Fitting an antibody to a charged patch on nicotinate-nucleotide adenylyltransferase

How do you cover a protein surface where charged and greasy side chains sit side by side? This site on a probable nicotinate-nucleotide adenylyltransferase mixes glutamates, lysines and an arginine with a methionine and several aromatic rings. A binder can gain by burying the nonpolar parts, but any charge it takes out of water needs a new partner.

Target sequence: MTKRIGIFGGTFDPPHLMHLLIAEEALEACELDQVWFLPSYQPPHVQGKKAHTSAEQRAKMVQLAIESNDRFAVNFAEIERKGKSYTVDTFRELKEMYPDDHFYFILGADMVDDLPTWHQIEELCKLTSFIAFKRPGYPESHPDIADVRYIDMPKVDLSSSFLRERLKLGRSCRYFLSDAVINYIKERRLYED

Starting antibody Fv: VH: QVQLQQSGPELVKPGASVKISCKASGYTFTQSVINWVKQRPGQGLEWIGRIVPENGVTNYSEKFKGKATLTADKSSSTAYMHLSSLTSVDSAVYFCARIPVFTSISSAMDYWGQGTSVTVSS VL: DILLTQSPAILSVSPGERVSLSCRASQSIENYLHWYQQRTNGSPRPLIKYATQLLSGIPSRFSGSGSGTDFTLNINSVESEDIADYFCQQTYQLPSTFGAGTKLELK

The predicted pose of the binder on its target:
């Protein structure tokens, strides 16, 4: 049976409520069968961004965040390879295993204008469709190279950066993060400085 | 505990066929890719092919096309390899081995069956 | 098909010695090389994945290095339990292939 599968890439440092809401909305609005979370091994180096936790810790937090939803899963391919990993490489492997399934890459509206610059974007567009979630302050973009479907989201400006600052200050993150993720963060003393 | 249990030894005549089973336990069978590997005495390992139990998609080494046929039965959590038109060069130990699907399909095979000896004698 | 050449075919060593087993690919396979140990009458077990990553439960005396075409498996201090055949495998492209193996034996 052909399946429709969303692929939600990100650093997830930590994974939070908006990540879960985006995945759930993609399931409903785009009639997906599943959403697979794809934690990166390293965030992009060019912007000077670095993850505050190991890739293994971020993947574990995602597993904990999604454990109650059997339509969500974690894919570890980028973490297992441990090196620069391009999105197109992941989709080549997925199409090799699941040639009849349809894949939908989920990204923020803020990233859509950059799609033409992605490594081997022409091949990637043959392997996957694109779902963009709307973000405050970012208009819908429709680059010629990619067919991008937009989904509406509640206007909530929640980010991992905001939550990392709350955790550093010892403030409550209940309802922003799952209790299991909060407990994991405490046990491992993550984001304390 | 992840386990792959293979069927027992086969002694057959040239021209015959055999069907080797590989029963998975301790994990969700459809969340794996099952590989098959041949080992002749004094020779290395040869990759025969693989099957994705979820959808039945297969890949074969060209050397084994027409020789090996891979199938999977989701209801019994069992992978099968059918070997046809056997000759003496087919005498070997045959292993099944898995790769979990939520890792890269290019990863190492983490769990192996115990092997099935096939002897083709005149 | 990508050919993997392992050398030496047989390596005789004394307990406690450091050994290095070579695997050379006929073309670049990046880091898509895995090492397996097979003891007499046993099934292969993975030691190293992606050239350098030690699998859980494998003793730290094992390590892997290399990328591209030249790869090495090291055993810092050989123990009697390390007597086995060692195989490399590439998963860079289909069909996956293995080296012919190195037999490690004690003097």
């Amino acid at each position: 049976m052909t399946k429709r599968i969303g692929i939600f890439g990100g650093t997830f440092d930590p994974p939070h409520l908006m990540h879960l809401l985006i995945a759930e909305e993609a399931l409903e609005a785009c009639e997906l069968d599943q959403v697979w979370f794809l934690p990166s091994y390293q965030p992009p180096h060019v912007q000077g961004k670095k993850a505050h936790t190991s890739a293994e810790q971020r993947a574990k937090m995602v597993q904990l965040a999604i454990e109650s939803n059997d339509r969500f899963a974690v894919n570890f391919a980028e973490i297992e390879r441990k090196g620069k990993s391009y999105t197109v490489d992941t989709f080549r492997e997925l199409k090799e295993m699941y040639p009849d399934d349809h894949f939908y890459f989920i990204l923020g509206a803020d990233m859509v204008d950059d799609l033409p610059t992605w490594h081997q974007i022409e091949e990637l567009c043959k392997l996957t469709s694109f779902i963009a979630f709307k973000r405050p302050g970012y208009p819908e973009s429709h680059p010629d190279i990619a067919d991008v479907r937009y989904i509406d989201m509640p206007k909530v400006d929640l980010s991992s950066s905001f939550l990392r600052e709350r955790l550093k200050l010892g403030r409550s993150c209940r309802y922003f993060l799952s209790d299991a993720v909060i407990n994991y963060i405490k046990e491992r003393r993550l984001y304390e400085d | 505990q992840v386990q792959l249990q293979q069927s027992g030894p086969e002694l057959v005549k040239p021209g015959a066929s055999v069907k080797i089973s590989c029963k998975a336990s301790g994990y969700t069978f459809t969340q794996s890719v099952i590989n098959w590997v041949k080992q002749r005495p004094g020779q290395g390992l040869e990759w025969i092919g693989r099957i994705v139990p979820e959808n039945g998609v297969t890949n074969y080494s060209e050397k084994f096309k027409g020789k090996a046929t891979l199938t999977a039965d989701k209801s019994s959590s069992t992978a099968y390899m059918h070997l046809s038109s056997l000759t003496s060069v087919d005498s070997a130990v045959y292993f099944c081995a898995r790769i979990p699907v939520f890792t890269s399909i290019s990863s190492a095979m983490d769990y192996w069956g115990q092997g099935t000896s096939v002897t083709v004698s005149s | 098909d990508i050919l993997l050449t392992q050398s030496p075919a047989i390596l005789s060593v004394s307990p406690g010695e450091r050994v290095s087993l070579s695997c050379r690919a006929s073309q670049s396979i990046e880091n898509y090389l895995h090492w397996y140990q097979q003891r007499t009458n046993g099934s292969p077990r993975p030691l190293i994945k992606y050239a350098t990553q030690l699998l859980s439960g494998i003793p730290s005396r094992f390590s892997g290095s290399g990328s591209g075409t030249d790869f090495t498996l090291n055993i810092n201090s050989v123990e009697s339990e390390d007597i086995a055949d060692y195989f490399c495998q590439q998963t860079y492209q289909l069909p996956s292939t293995f080296g012919a193996g190195t037999k490690l034996e004690l003097k």

Residues are numbered sequentially along each chain, and the antibody's are marked heavy or light. All structures and binding effects here come from computation, not experiment. Each mutant is compared with the parent sequence, meaning the best design so far.

1. Problem: What do heavy S104Y + I105W do in CDR-H3? Solution: Predicted binding is greatly reduced. In the parent, heavy S104 hydrogen-bonds to target E93 and, through its backbone, to target E80, while heavy I105 rests against target E93 and M97. The mutant cannot be placed reliably, perhaps because two large rings crowd this spot.

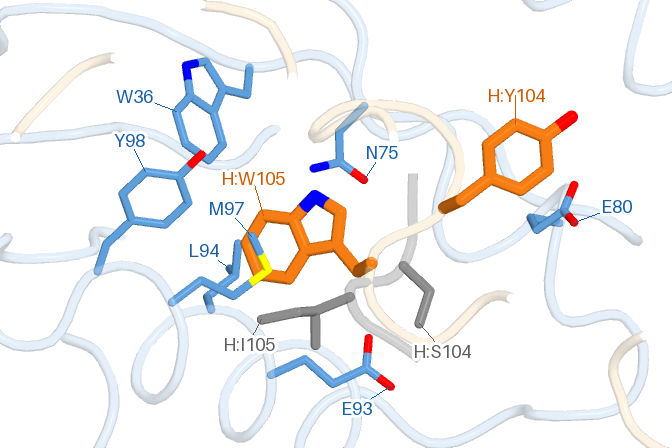
Heavy S104Y + I105W near target E80, E93 and M97, with old side chains gray, new ones orange and target residues blue. Throughout, dashed lines are the polar contacts of just the one model drawn; the text counts only contacts that most of the models share.

2. Problem: How does heavy E54P + F102V fare? Solution: It is expected to be a much weaker binder. Proline cannot keep the salt bridge from heavy E54 to target K3, and valine lacks the ring that heavy F102 lays against target W36 and A73. With no trustworthy model of the complex, either loss could be responsible.

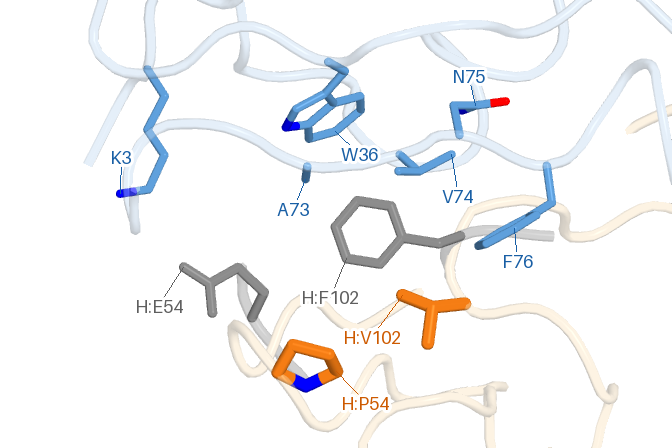
Heavy E54P + F102V with target K3, W36, A73 and F76.

3. Problem: What is the effect of heavy S107R? Solution: The swap is predicted to be severely damaging. Heavy S107 hydrogen-bonds to target E80. Arginine looks like a natural partner for glutamate, yet no clear binding mode emerges, suggesting that there is too little room for it.

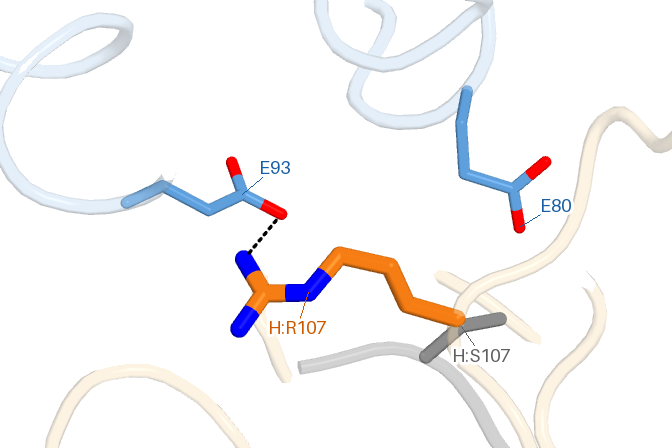
Heavy S107R beside target E80 and E93.

4. Problem: What happens with heavy V101T + S104F? Solution: The modelled interaction gets far weaker. Heavy V101 only grazes target N75, M97 and Y98, whereas heavy S104 offers target E93 a hydroxyl that phenylalanine lacks. That loss is a plausible cause, but the swaps come together and the new geometry is uncertain.

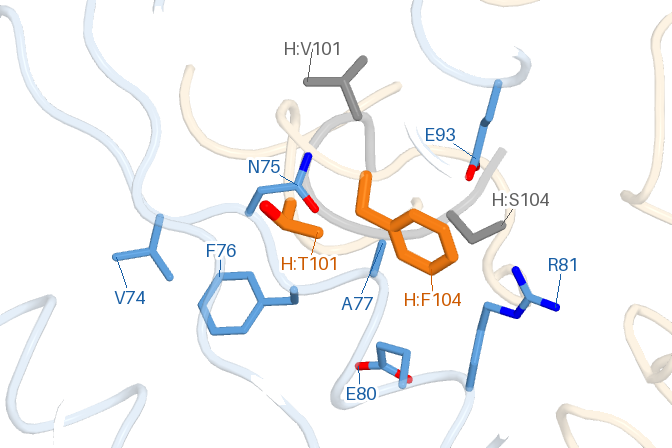
Heavy V101T + S104F near target N75, E80 and E93.

5. Problem: How do heavy V101W + light Y50R affect binding? Solution: They are expected to reduce affinity sharply. Light Y50, in CDR-L2, hydrogen-bonds to target E80 and lies against both it and target R81. Arginine there might repel target R81, and tryptophan might overfill heavy position 101, though no dependable structure supports either idea.

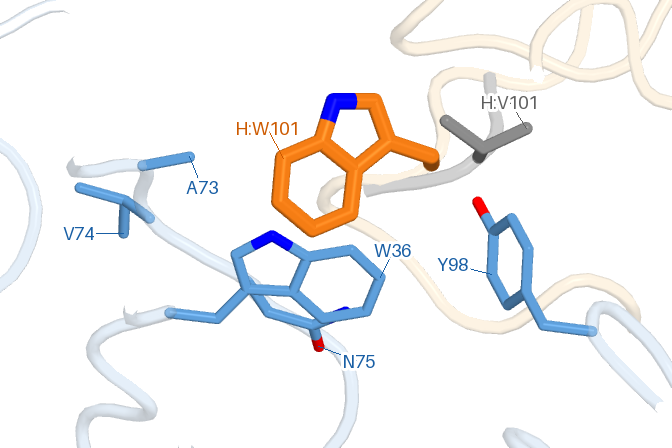
Heavy V101W with target W36, N75 and Y98.

6. Problem: What about heavy S104D + light L94Y? Solution: Predicted binding falls steeply. Aspartate would put a negative charge where heavy S104 meets target E80 and E93, so repulsion is a reasonable guess. Light L94 only brushes target E96, but its swap may also matter, and the mutant's placement is unresolved.

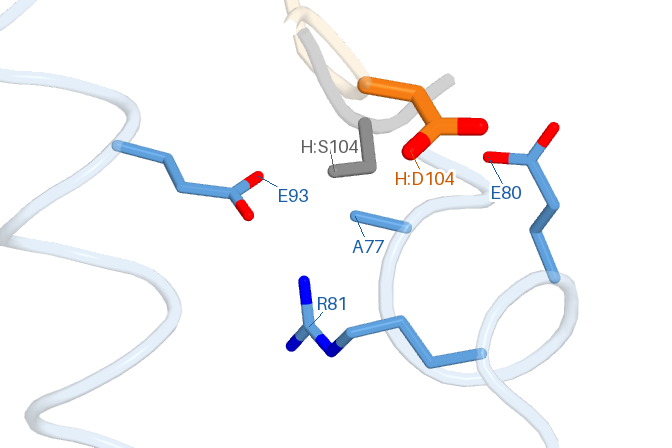
Heavy S104D laid onto the parent's pose, near target E80, R81 and E93.

7. Problem: What does heavy T103F do? Solution: It is expected to enhance affinity. Threonine sits against target E80, and phenylalanine keeps that contact while also reaching target F76. Next door, heavy F102 gains a backbone-to-backbone hydrogen bond with target A77. The ring probably helps by burying more nonpolar surface, and this mutant becomes the parent sequence.

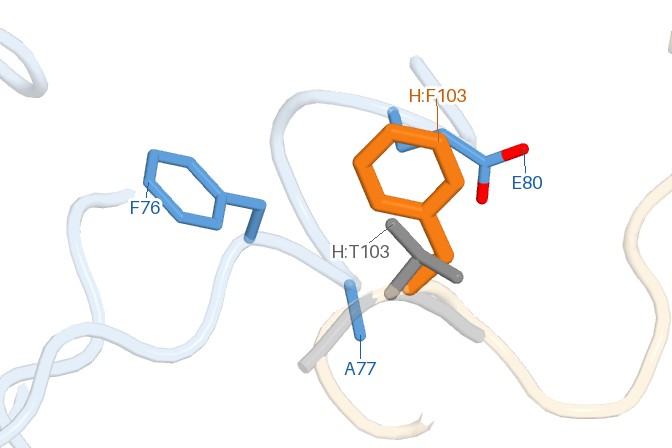
Heavy T103F with target F76, A77 and E80.

8. Problem: How does heavy S104Q compare? Solution: The modelled interaction gets much weaker. Glutamine keeps the backbone bond to target E80 and touches target A77, R81 and E93, but loses serine's hydrogen bond to target E93. Heavy V33, V101 and I105 all gain contacts, to no avail. This single swap suggests that a small, well-placed hydroxyl matters more here than extra contact.

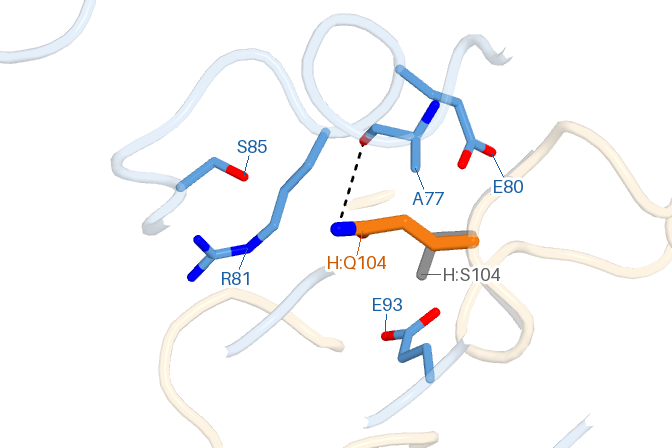
Heavy S104Q among target A77, E80, R81 and E93.

9. Problem: What follows from heavy R50S + I105V? Solution: The pair is predicted to be highly damaging. Serine cannot reproduce the salt bridge from heavy R50 to target E96, and valine shortens the side chain that covers target E93 and M97. The mutant has no convincing bound arrangement, and the two effects cannot be separated.

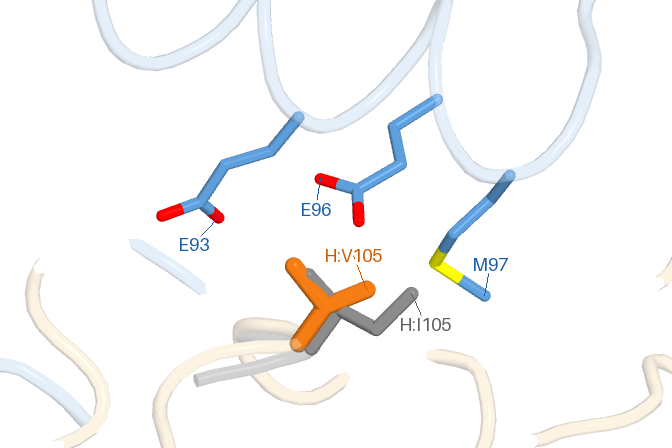
Heavy I105V near target E93, E96 and M97.

10. Problem: How does heavy F102L perform? Solution: Predicted binding is reduced. Leucine preserves the backbone hydrogen bonds with target F76 and A77, but leans on target F76 where the parent's ring meets target A73 and N75. A broad, flat ring seems to suit this patch better than a branched chain.

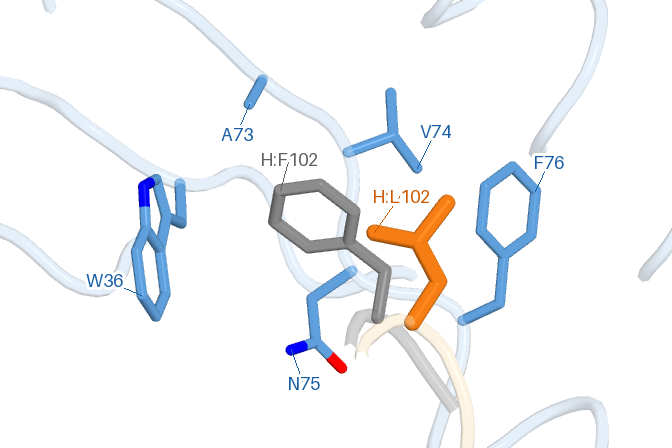
Heavy F102L with target W36, A73, N75 and F76.

11. Problem: What comes of heavy N59L in CDR-H2? Solution: Predicted binding is essentially unchanged. Asparagine has no consistent contact with the target, and leucine only just reaches target E96, so the position appears peripheral. New contacts from heavy V101 to target Y98 and from heavy I105 to target E93 bring no clear benefit. The swap is not kept.

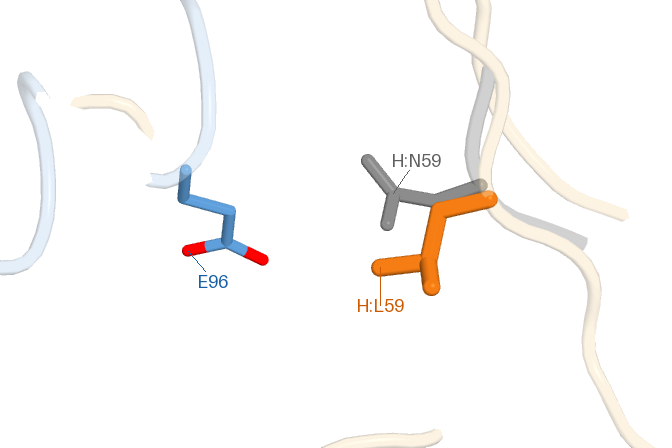
Heavy N59L beside target E96.

12. Problem: What do heavy P100N + light Y50F do? Solution: Together they are predicted to be advantageous. Light F50 gives up the hydrogen bond to target E80 but still lies against target E80 and R81. Neither residue at heavy position 100 makes steady contact with the target. Elsewhere, heavy V33 and V101 settle against target M97 and heavy E54 against target Y98, while heavy F102 loses its backbone bond to target A77. Removing proline may let the loop shift, but this mutant cannot assign credit. Both swaps join the parent sequence.

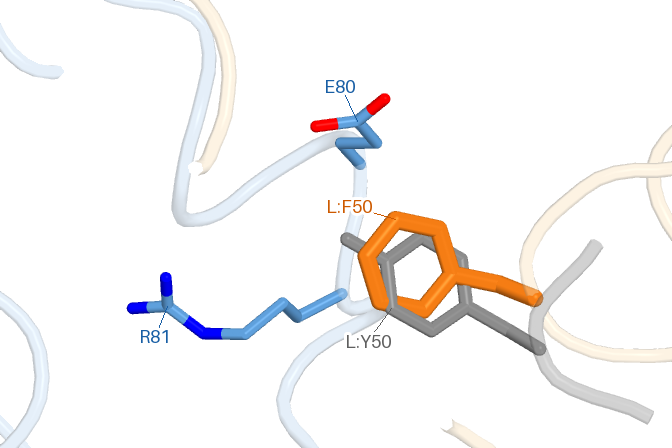
Light Y50F with target E80 and R81.

13. Problem: What happens on reversing one swap with light F50Y? Solution: This mutant is expected to be a weaker binder. The restored tyrosine touches target E80 without regaining its hydrogen bond, and the contact with target R81 is lost. With heavy N100 present, phenylalanine is therefore preferred and stays, possibly because an unpaired hydroxyl is costly to bury.

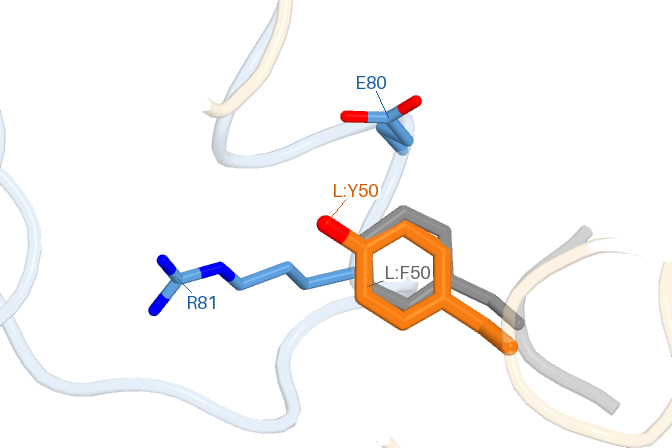
Light F50Y with target E80 and R81.

14. Problem: How do heavy S107H + light K49N fare? Solution: They are expected to reduce affinity greatly. Both parent residues engage target E80, heavy S107 by a hydrogen bond and the framework residue light K49 by a salt bridge. No reliable complex is predicted, plausibly because the glutamate loses both partners at once.

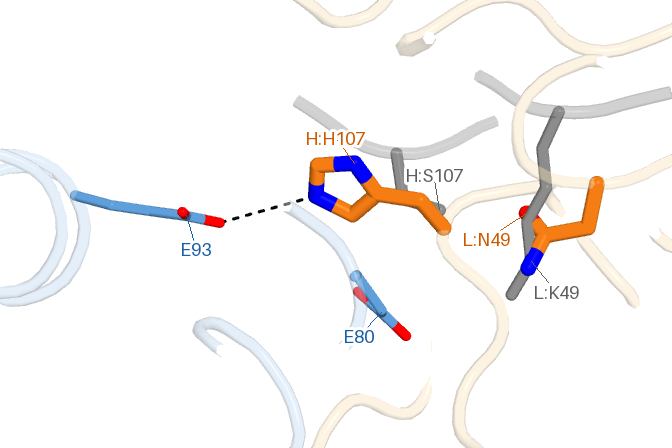
Heavy S107H + light K49N near target E80 and E93.

15. Problem: What is the result of heavy S107Y? Solution: Predicted binding is strongly reduced. Tyrosine has a hydroxyl, like the serine that bonds to target E80, but carries it at the far end of a ring. Its position is uncertain, though crowding would fit the arginine and histidine mutants too.

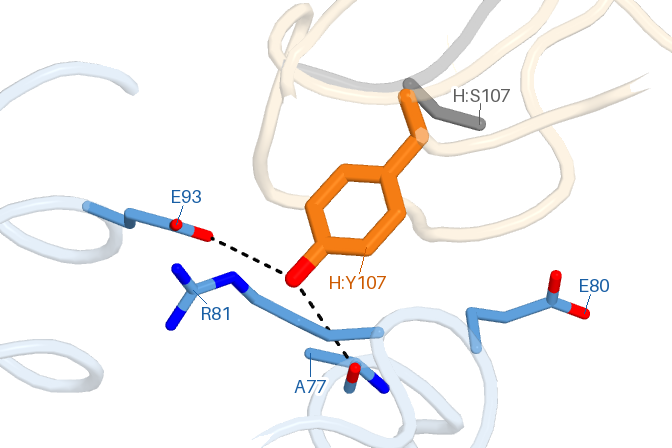
Heavy S107Y among target A77, E80, R81 and E93.

16. Problem: What does heavy V101L change? Solution: The modelled interaction becomes far weaker. Valine contacts target M97, whereas leucine meets target Y98, and heavy V33 also loses touch with target M97. Poorer packing around the methionine may contribute, although the contacts do not fully explain so large a drop.

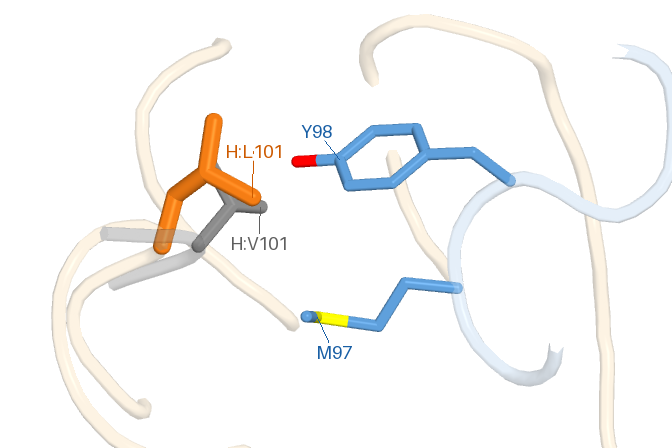
Heavy V101L with target M97 and Y98.

17. Problem: How does heavy F103L + S104Y compare? Solution: It is expected to be a far weaker binder. Leucine still touches target F76 and E80. Tyrosine keeps the backbone bond to target E80, lies against target A77, R81 and E93, and hydrogen-bonds to target T90 in place of E93. Heavy S106 gains hydrogen bonds to target E93, and light E30 a salt bridge to target R81. These additions apparently cannot offset losing the serine, the phenylalanine or both.

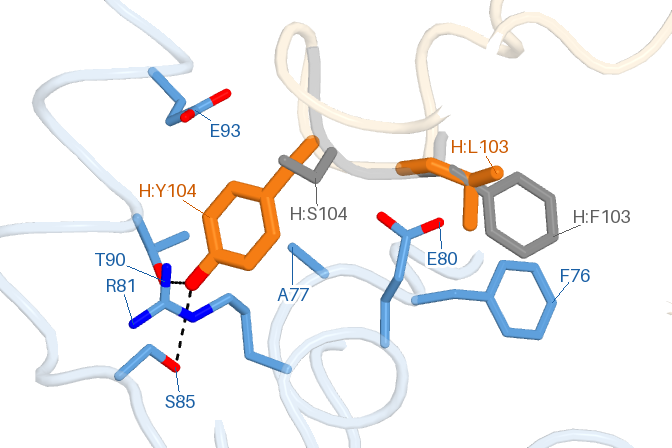
Heavy F103L + S104Y with target F76, E80, R81, T90 and E93.

The best design overall carries heavy P100N + heavy T103F + light Y50F, and is expected to be a much stronger binder than the starting antibody.

Final sequence: VH: QVQLQQSGPELVKPGASVKISCKASGYTFTQSVINWVKQRPGQGLEWIGRIVPENGVTNYSEKFKGKATLTADKSSSTAYMHLSSLTSVDSAVYFCARINVFFSISSAMDYWGQGTSVTVSS VL: DILLTQSPAILSVSPGERVSLSCRASQSIENYLHWYQQRTNGSPRPLIKFATQLLSGIPSRFSGSGSGTDFTLNINSVESEDIADYFCQQTYQLPSTFGAGTKLELK

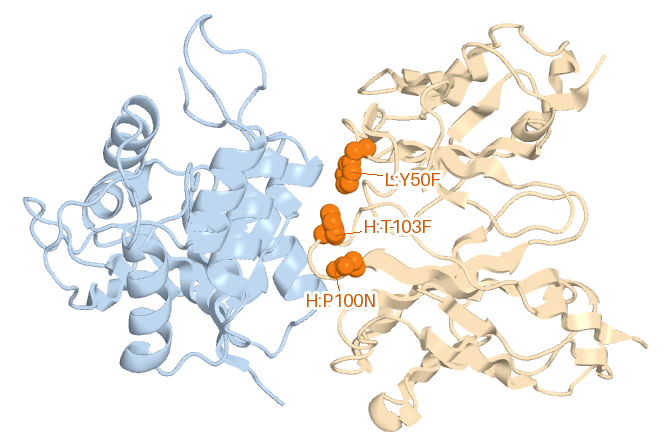
The whole final complex, with the target pale blue, the binder pale orange and side chains that differ from the start as orange spheres.

For this target, the predictions favor an interface built around CDR-H3 and target E80, E93 and M97. The two glutamates are best met by small serines at heavy 104 and 107, with light K49 supplying a positive charge. Phenylalanine is preferred at heavy 102 and 103, along target W36, A73 and F76, and at light 50, against target E80 and R81. Compact nonpolar side chains, heavy V33, V52, V101 and I105, surround target M97. Salt bridges join heavy R50 to target E96 and heavy E54 to target K3, though these positions, like light K49 and heavy I105, are changed only in paired swaps.

The predictions argue against larger or charged side chains at heavy 104 and 107, against leucine at heavy 101 or 102, and against trusting a swap simply because it adds contacts.